Minibinder design against a Histoplasma HAD superfamily hydrolase

The target was a HAD superfamily hydrolase from Histoplasma, possibly a single domain of the protein. Its site combined helices bearing hydrophobic and charged side chains with loops rich in polar and acidic ones.

Target sequence: MLPTRVMSAAVSSSLRPWRFAPLRPDASNEGNKATLKGVVFDVDGTLCLPQNYMFQEMRSALGIDKSVDIIGHIRSLPTQEDRTAAITRIRNIEREAMVKQVPQPGLLELMDYLQSKALKRALCTRNFETPVNHLLTTHLPTHEFLPIITRDTPDILPKPDPAGILHIAKEWGTKPEDLIMVGDSLDDMTAGHLAGAATILLLNDHNRALKEHEHTHMWVKRLDDIISILEDGVADPAENPKDDDDDEWVNEQ

Starting binder, 84 residues: RSERERRRRRLRRIVRRLAELLEKGMFERAAFVLFYLIDELEYSDDAEDAEILELLTRLLDAVFSGSDKEYIRELIDELREAVR

In silico complex, binder last:
């Protein structure tokens, strides 16, 4: 006897199981055993405004195109004085870019909330180490993220491949289905979706079309909007809740 | 104190990543991690940070001068010990 016929008639009208149980202190989790174990974040465009211009500025300052290795170019300069000057200029460009790093609205509020719920947090980014290290030391000094997967992490395929998220789940000893991936790009949504995690898109002026993509499970306008989603619970996506208004349904909570 | 412990754990993690980059010959990436760490430690009042800063400066010089692999390996080993 299969219960599918009963479920399609009665359940599709208003009630659904939780993908993740509500985290608010007075919530009941009867009838749903799924508990959020952790959150994986992209960095550039998600936790801070985009900063990928730094290497372009460095190459421009050196008069080289993007195919040229910066360190190799500096080594090839004819005198030590030329090399020292180039190194100083590159370091000044890096320092100025780090001063311009801007955290996304609601970043600290969300991180304080996740810490208060003892949720695990990891980073999965295609960015380089420097902006990640600066963000953590300057804007998030009381927060920890482990593991941290960057472009420089060996033996892990980059997004949209789910490898980074699967690696994080393994390190945490949890199922990917018990995780949320938060990002601002299609590659973030696809990596999370293929891993089996829930996905949250942080909307910006350039990614609005991604609200409609099948790999985008939920979306928010600010990072701290995620708090209310977690407090109220994340519904298990049944086929019927995916109608024309499913994005608005999630955000009205 | 709690923040000093968190800062020290971050330092160990970043140094581990730096060592991995250097061992893989990823010197452009390693140089930028070195820039970051040197800038962070130049303003530290912690006495242990002075030894670490000196090793990082020698590593940066080795990367830009193209020093041989054994010298870089020796500096990495000293750095790992210094941050333990």

At the start, binder helix 1 lay along the target between E129 and D152, while helix 2 and the end of helix 3 met the helices carrying F55, I71, I90 and N133. All structures and binding outcomes here were computed, and none was measured. Replacements always refer to the binder, and each candidate was compared with the working design, the best one up to that point.

1. F35V with D39E came out behind the starting design in the prediction. In helix 2, F35 had packed against target I87, I90 and R91; the smaller valine lost both isoleucines. E39 kept the salt bridge to target R95 but not to R91. Either loss could have mattered.

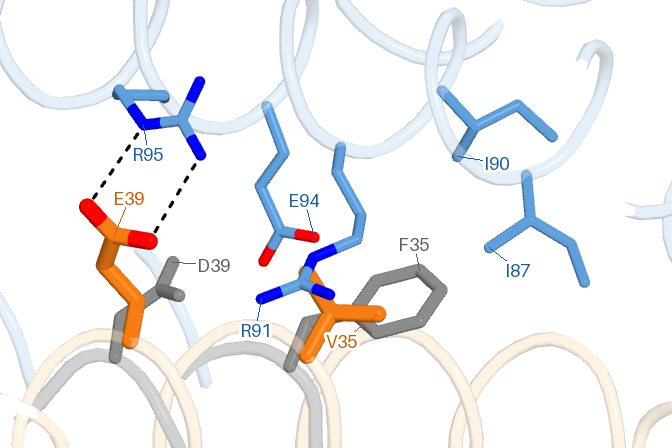
F35V and D39E near target I87, I90, R91 and R95, with old side chains gray, new ones orange and target residues blue. Throughout, dashed lines are the polar contacts of just the one model drawn; a bond that most other predictions lack is treated as absent in the text.

2. For R17Y with Y36N, the predicted effect was negative. No reliable binding pose emerged. The pair removed helix 1's salt bridge to target E129 and the helix 2 ring that had rested on target T130, N133 and H134.

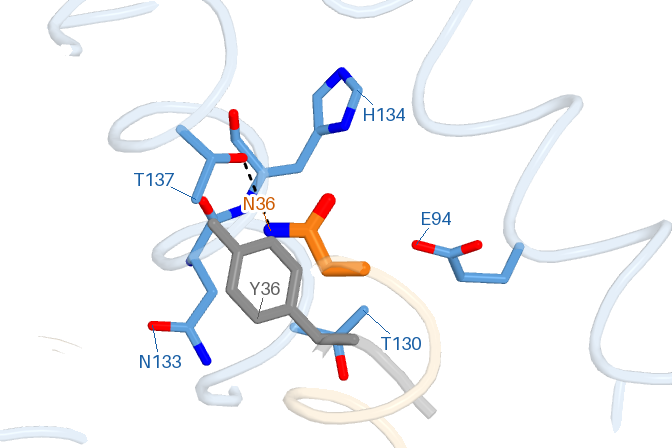
Y36N with target T130, N133, H134 and T137.

3. V33K with Y36E was predicted to weaken binding, and the binder could not be placed with confidence. V33 had only grazed target E129 and T130. Trading the ring at 36 for a charge plausibly sacrificed packing, though the lysine may have contributed.

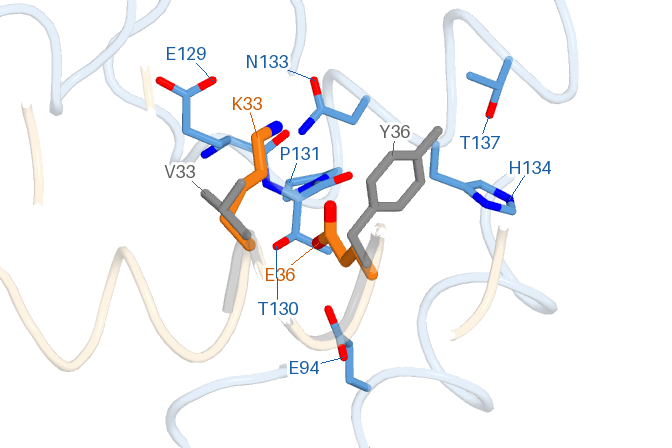
Y36E and V33K overlaid on the earlier pose, near target E129, T130, N133 and H134.

4. With E3A and Y36W, predicted affinity was higher, and this became the working design. Tryptophan gave up tyrosine's hydrogen bonds but packed on target T137 as well as T130, N133 and H134. Position 3 hardly met the target, so the broader ring was the likelier cause.

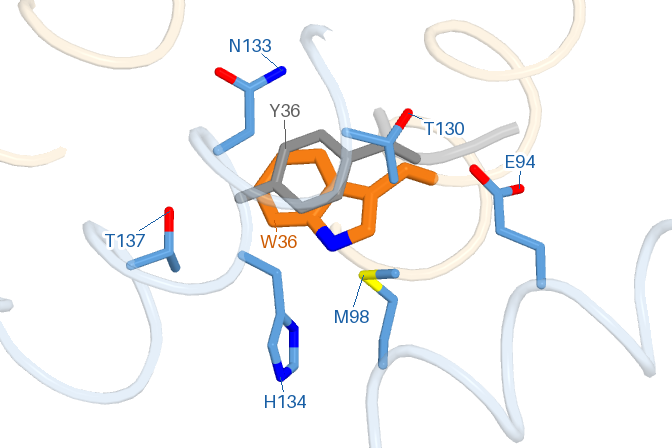
Y36W with target T130, N133, H134 and T137.

5. V33I with W36F came out behind in the prediction. F36 lost tryptophan's packing and merely brushed target E94, while position 33 lost contact with target E129. Aromatic character alone apparently did not suffice at 36.

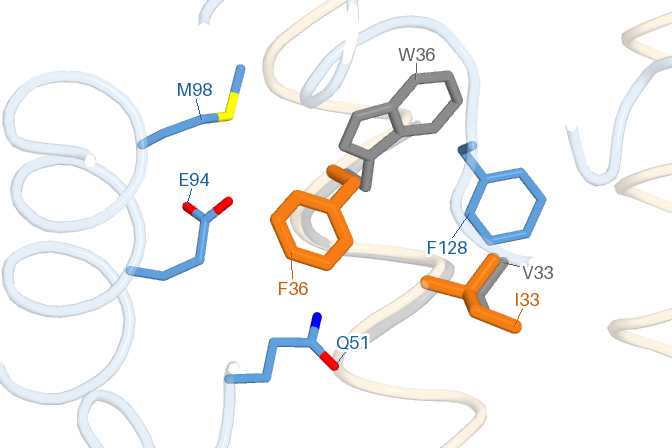
W36F and V33I near target E94, M98 and F128, with the old binder overlaid on the new pose.

6. I38R with D39H had a strongly negative predicted effect, leaving no dependable pose. D39 had paired with target R91 and R95. Removing that acid while adding an arginine near R91 probably exchanged attraction for repulsion.

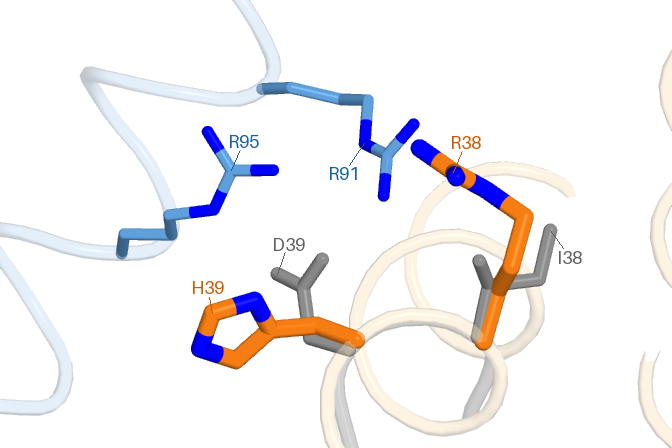
D39H and I38R overlaid on the earlier pose, beside target R91 and R95.

7. E40Q with R58Q was predicted to strengthen binding, and both were carried forward. Position 40 skimmed target T137 before and after, and position 58, in helix 3, made no lasting contact. Binder R13 gained a salt bridge to target E129 and a hydrogen bond to N133, but the replacements' own contacts did not explain the gain.

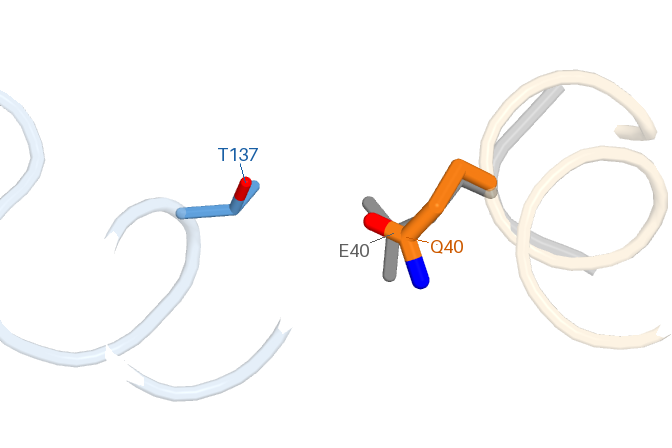
E40Q beside target T137.

8. For F35Y with E42F, predicted affinity was much lower. No convincing pose was found. Tyrosine may have pushed a hydroxyl against target I87 and I90, where F35 had packed, or losing the acid at the fringe of target R91 may have hurt.

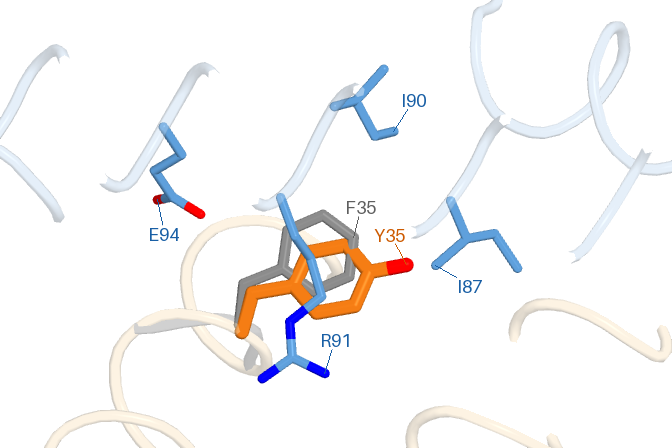
F35Y overlaid on the earlier pose, near target I87, I90, R91 and E94.

9. R6V with K24R came out ahead in the prediction and became the working design. In helix 1, V6 packed on target T142 and E144, giving up arginine's hydrogen bond to the P141 backbone. R24, with its longer reach, hydrogen-bonded to the target D152 backbone and packed on P154, which lysine had only grazed. Binder W36 also gained a hydrogen bond to target H134. Neither replacement could be credited alone.

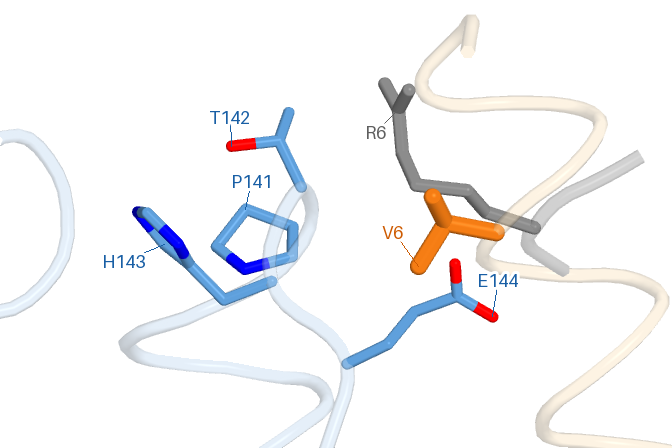
R6V with target P141, T142 and E144.

10. R29V with W36H was predicted to weaken binding sharply. In helix 2, valine lost R29's salt bridge to target D152 and its packing on F128. The smaller ring at 36 held on to target N133 alone. Charge pairing and surface coverage thus fell together.

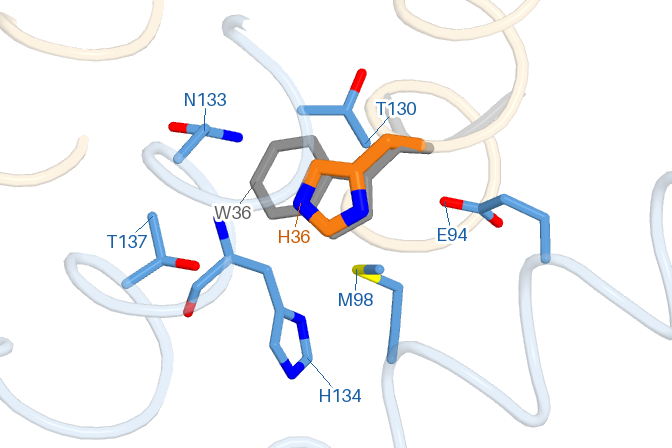
W36H with target T130, N133, H134 and T137.

11. The predicted effect of R1P with I14L was negative. Proline lost the N-terminal salt bridge to target E144. L14, in helix 1, packed on target E129 as well as N133, but binder R10 lost its packing on target T137, and R24 its bond to the D152 backbone.

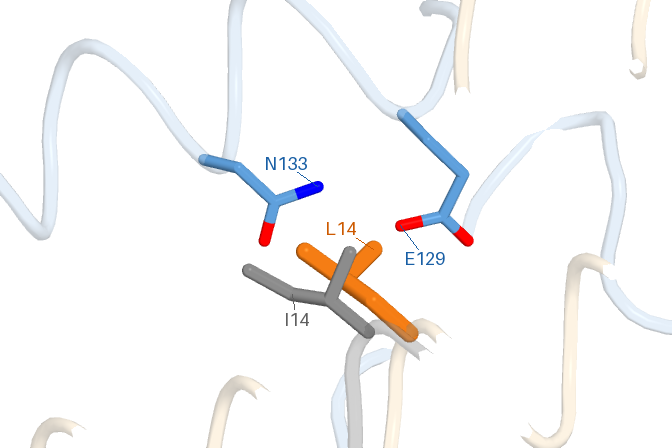
I14L with target E129 and N133.

12. S2T with I14L gave lower predicted affinity. Position 2 stayed clear of the target. Leucine again reached target E129, while binder V6, R9 and R10 lost packing. This recurrence suggested that leucine's different branching disturbed the seating of helix 1.

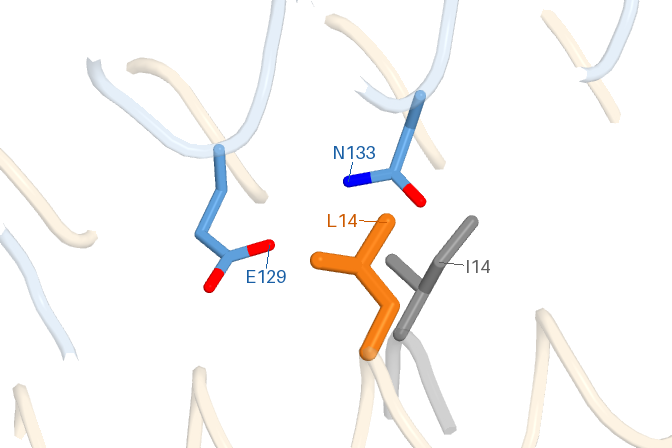
I14L alongside target E129 and N133.

13. V63I with K69E left predicted affinity about the same, and neither was kept. Position 63 hydrogen-bonded to target R75 through its own backbone, which isoleucine preserved. Position 69, in helix 4, had no steady contact.

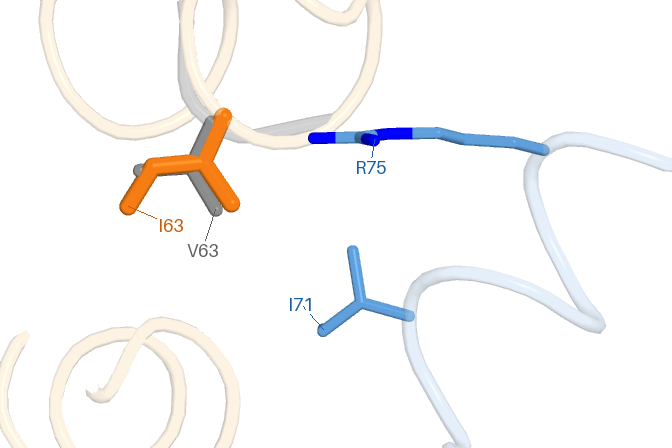
V63I near target I71 and R75.

14. R1P with L22N came out roughly level in the prediction and was not adopted. The salt bridge to target E144 vanished, and position 22 remained off the interface. That bridge therefore seemed dispensable, pointing further to I14L as the liability in candidate 11.

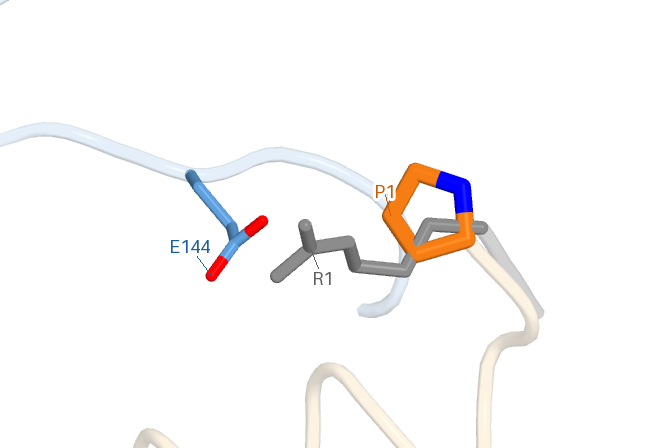
R1P beside target E144.

15. For R1H with F35W, the predicted effect was neutral, and the working design stood. Histidine also gave up the bridge to target E144. W35 kept target I87, I90 and R91 and added I71, so this patch apparently accepted a larger ring without clear benefit.

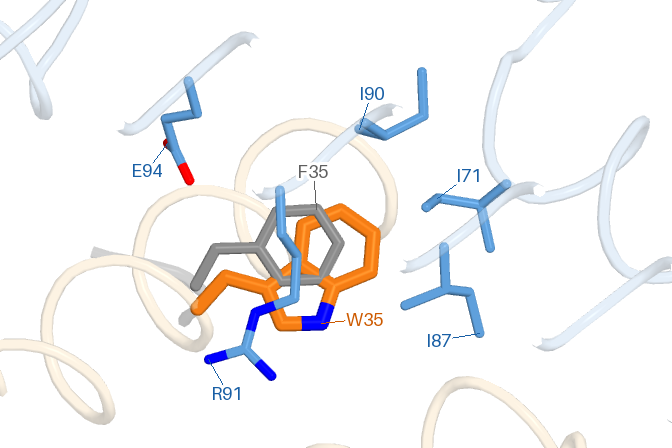
F35W with target I71, I87, I90 and R91.

16. R13Y with R17V was predicted to weaken binding. Both helix 1 arginines had formed salt bridges with target E129. Y13 offered it a neutral hydrogen bond and V17 only packing, while hydrogen bonds to target N133, T153 and the I148 backbone disappeared. This acidic region seemed to prefer long, positive side chains.

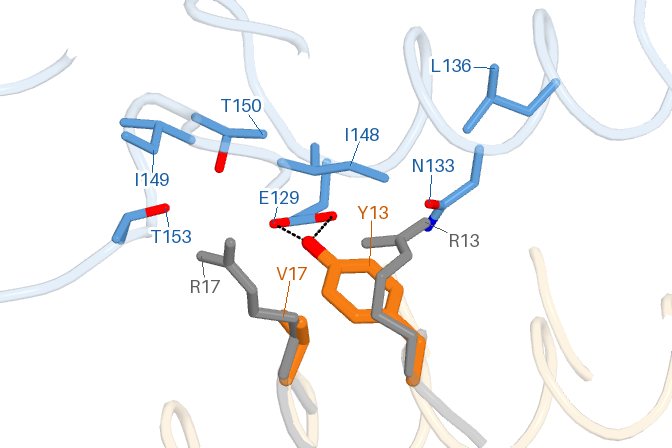
R13Y and R17V with target E129, N133, I148 and T153.

17. V33I with W36A came out behind in the prediction. I33 packed on target E129, but alanine reached only T130, losing the packing on N133, H134 and T137 and the hydrogen bond to H134. The missing ring was the likely cost, although V33I was never tried alone.

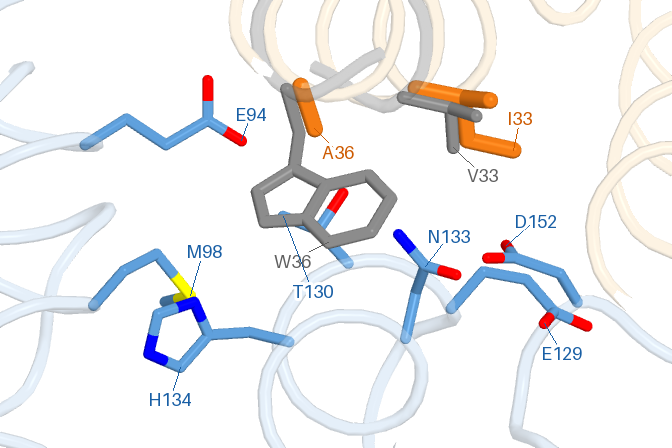
W36A and V33I with target E129, T130, N133 and H134.

18. With R29F and F64W, predicted affinity was far lower. F29 added packing on target F55 but lost the salt bridge to D152. W64, in helix 3, retained target I71, I74 and I87. As in candidate 10, the lost bridge was a plausible cause, though the extra bulk at 64 could not be excluded.

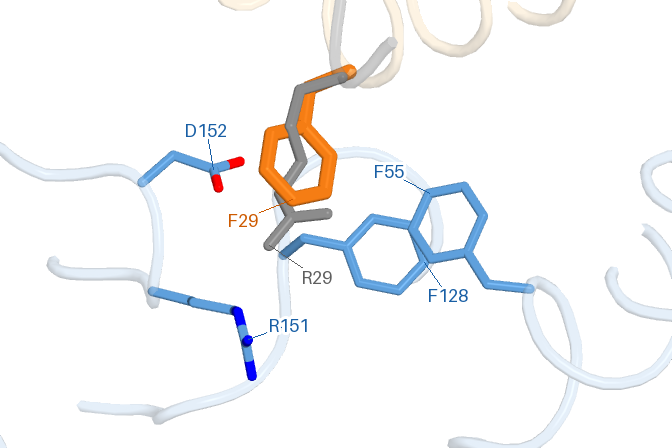
R29F with target F55, F128, R151 and D152.

The best design overall was candidate 9, carrying E3A, R6V, K24R, Y36W, E40Q and R58Q. It came out far ahead of the start in the prediction, with a confidently modelled interface.

Final binder: RSAREVRRRRLRRIVRRLAELLERGMFERAAFVLFWLIDQLEYSDDAEDAEILELLTQLLDAVFSGSDKEYIRELIDELREAVR

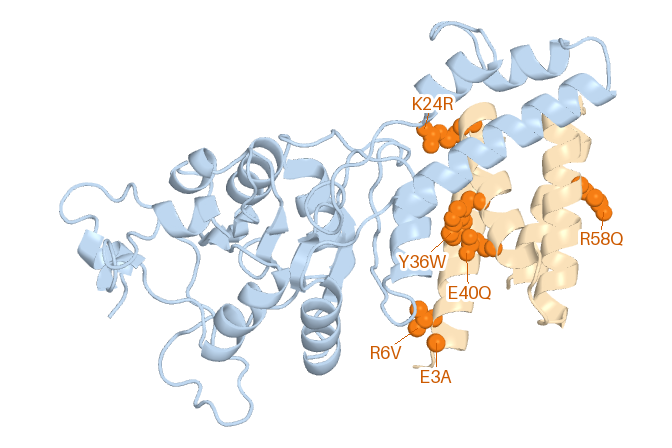
The final complex, with the target pale blue, the binder pale orange and side chains differing from the start as orange spheres.

The predictions favored a binder with an aromatic centre flanked by complementary charges, although paired replacements left individual contributions uncertain. Position 36 did best as tryptophan, covering target T130, N133, H134 and T137. Position 35 suited phenylalanine or tryptophan against target I87 and I90. Binder F32, never varied, packed on target F55, M58 and I90, and F64 covered I71, I74 and I87.

Around that centre, the predictions favored arginines at binder 13 and 17 for target E129, arginines at 24 and 29 near target D152, and aspartate at 39 for target R91 and R95. Binder R10, also never varied, held the backbone of the target loop at L140 and H143. Positions 1, 22, 63 and 69 appeared tolerant. The replacements to avoid, on these predictions, were smaller side chains at 36, valine or tyrosine at 35, leucine at 14, loss of charge at 13, 17, 29 or 39, and added positive charge facing target R91.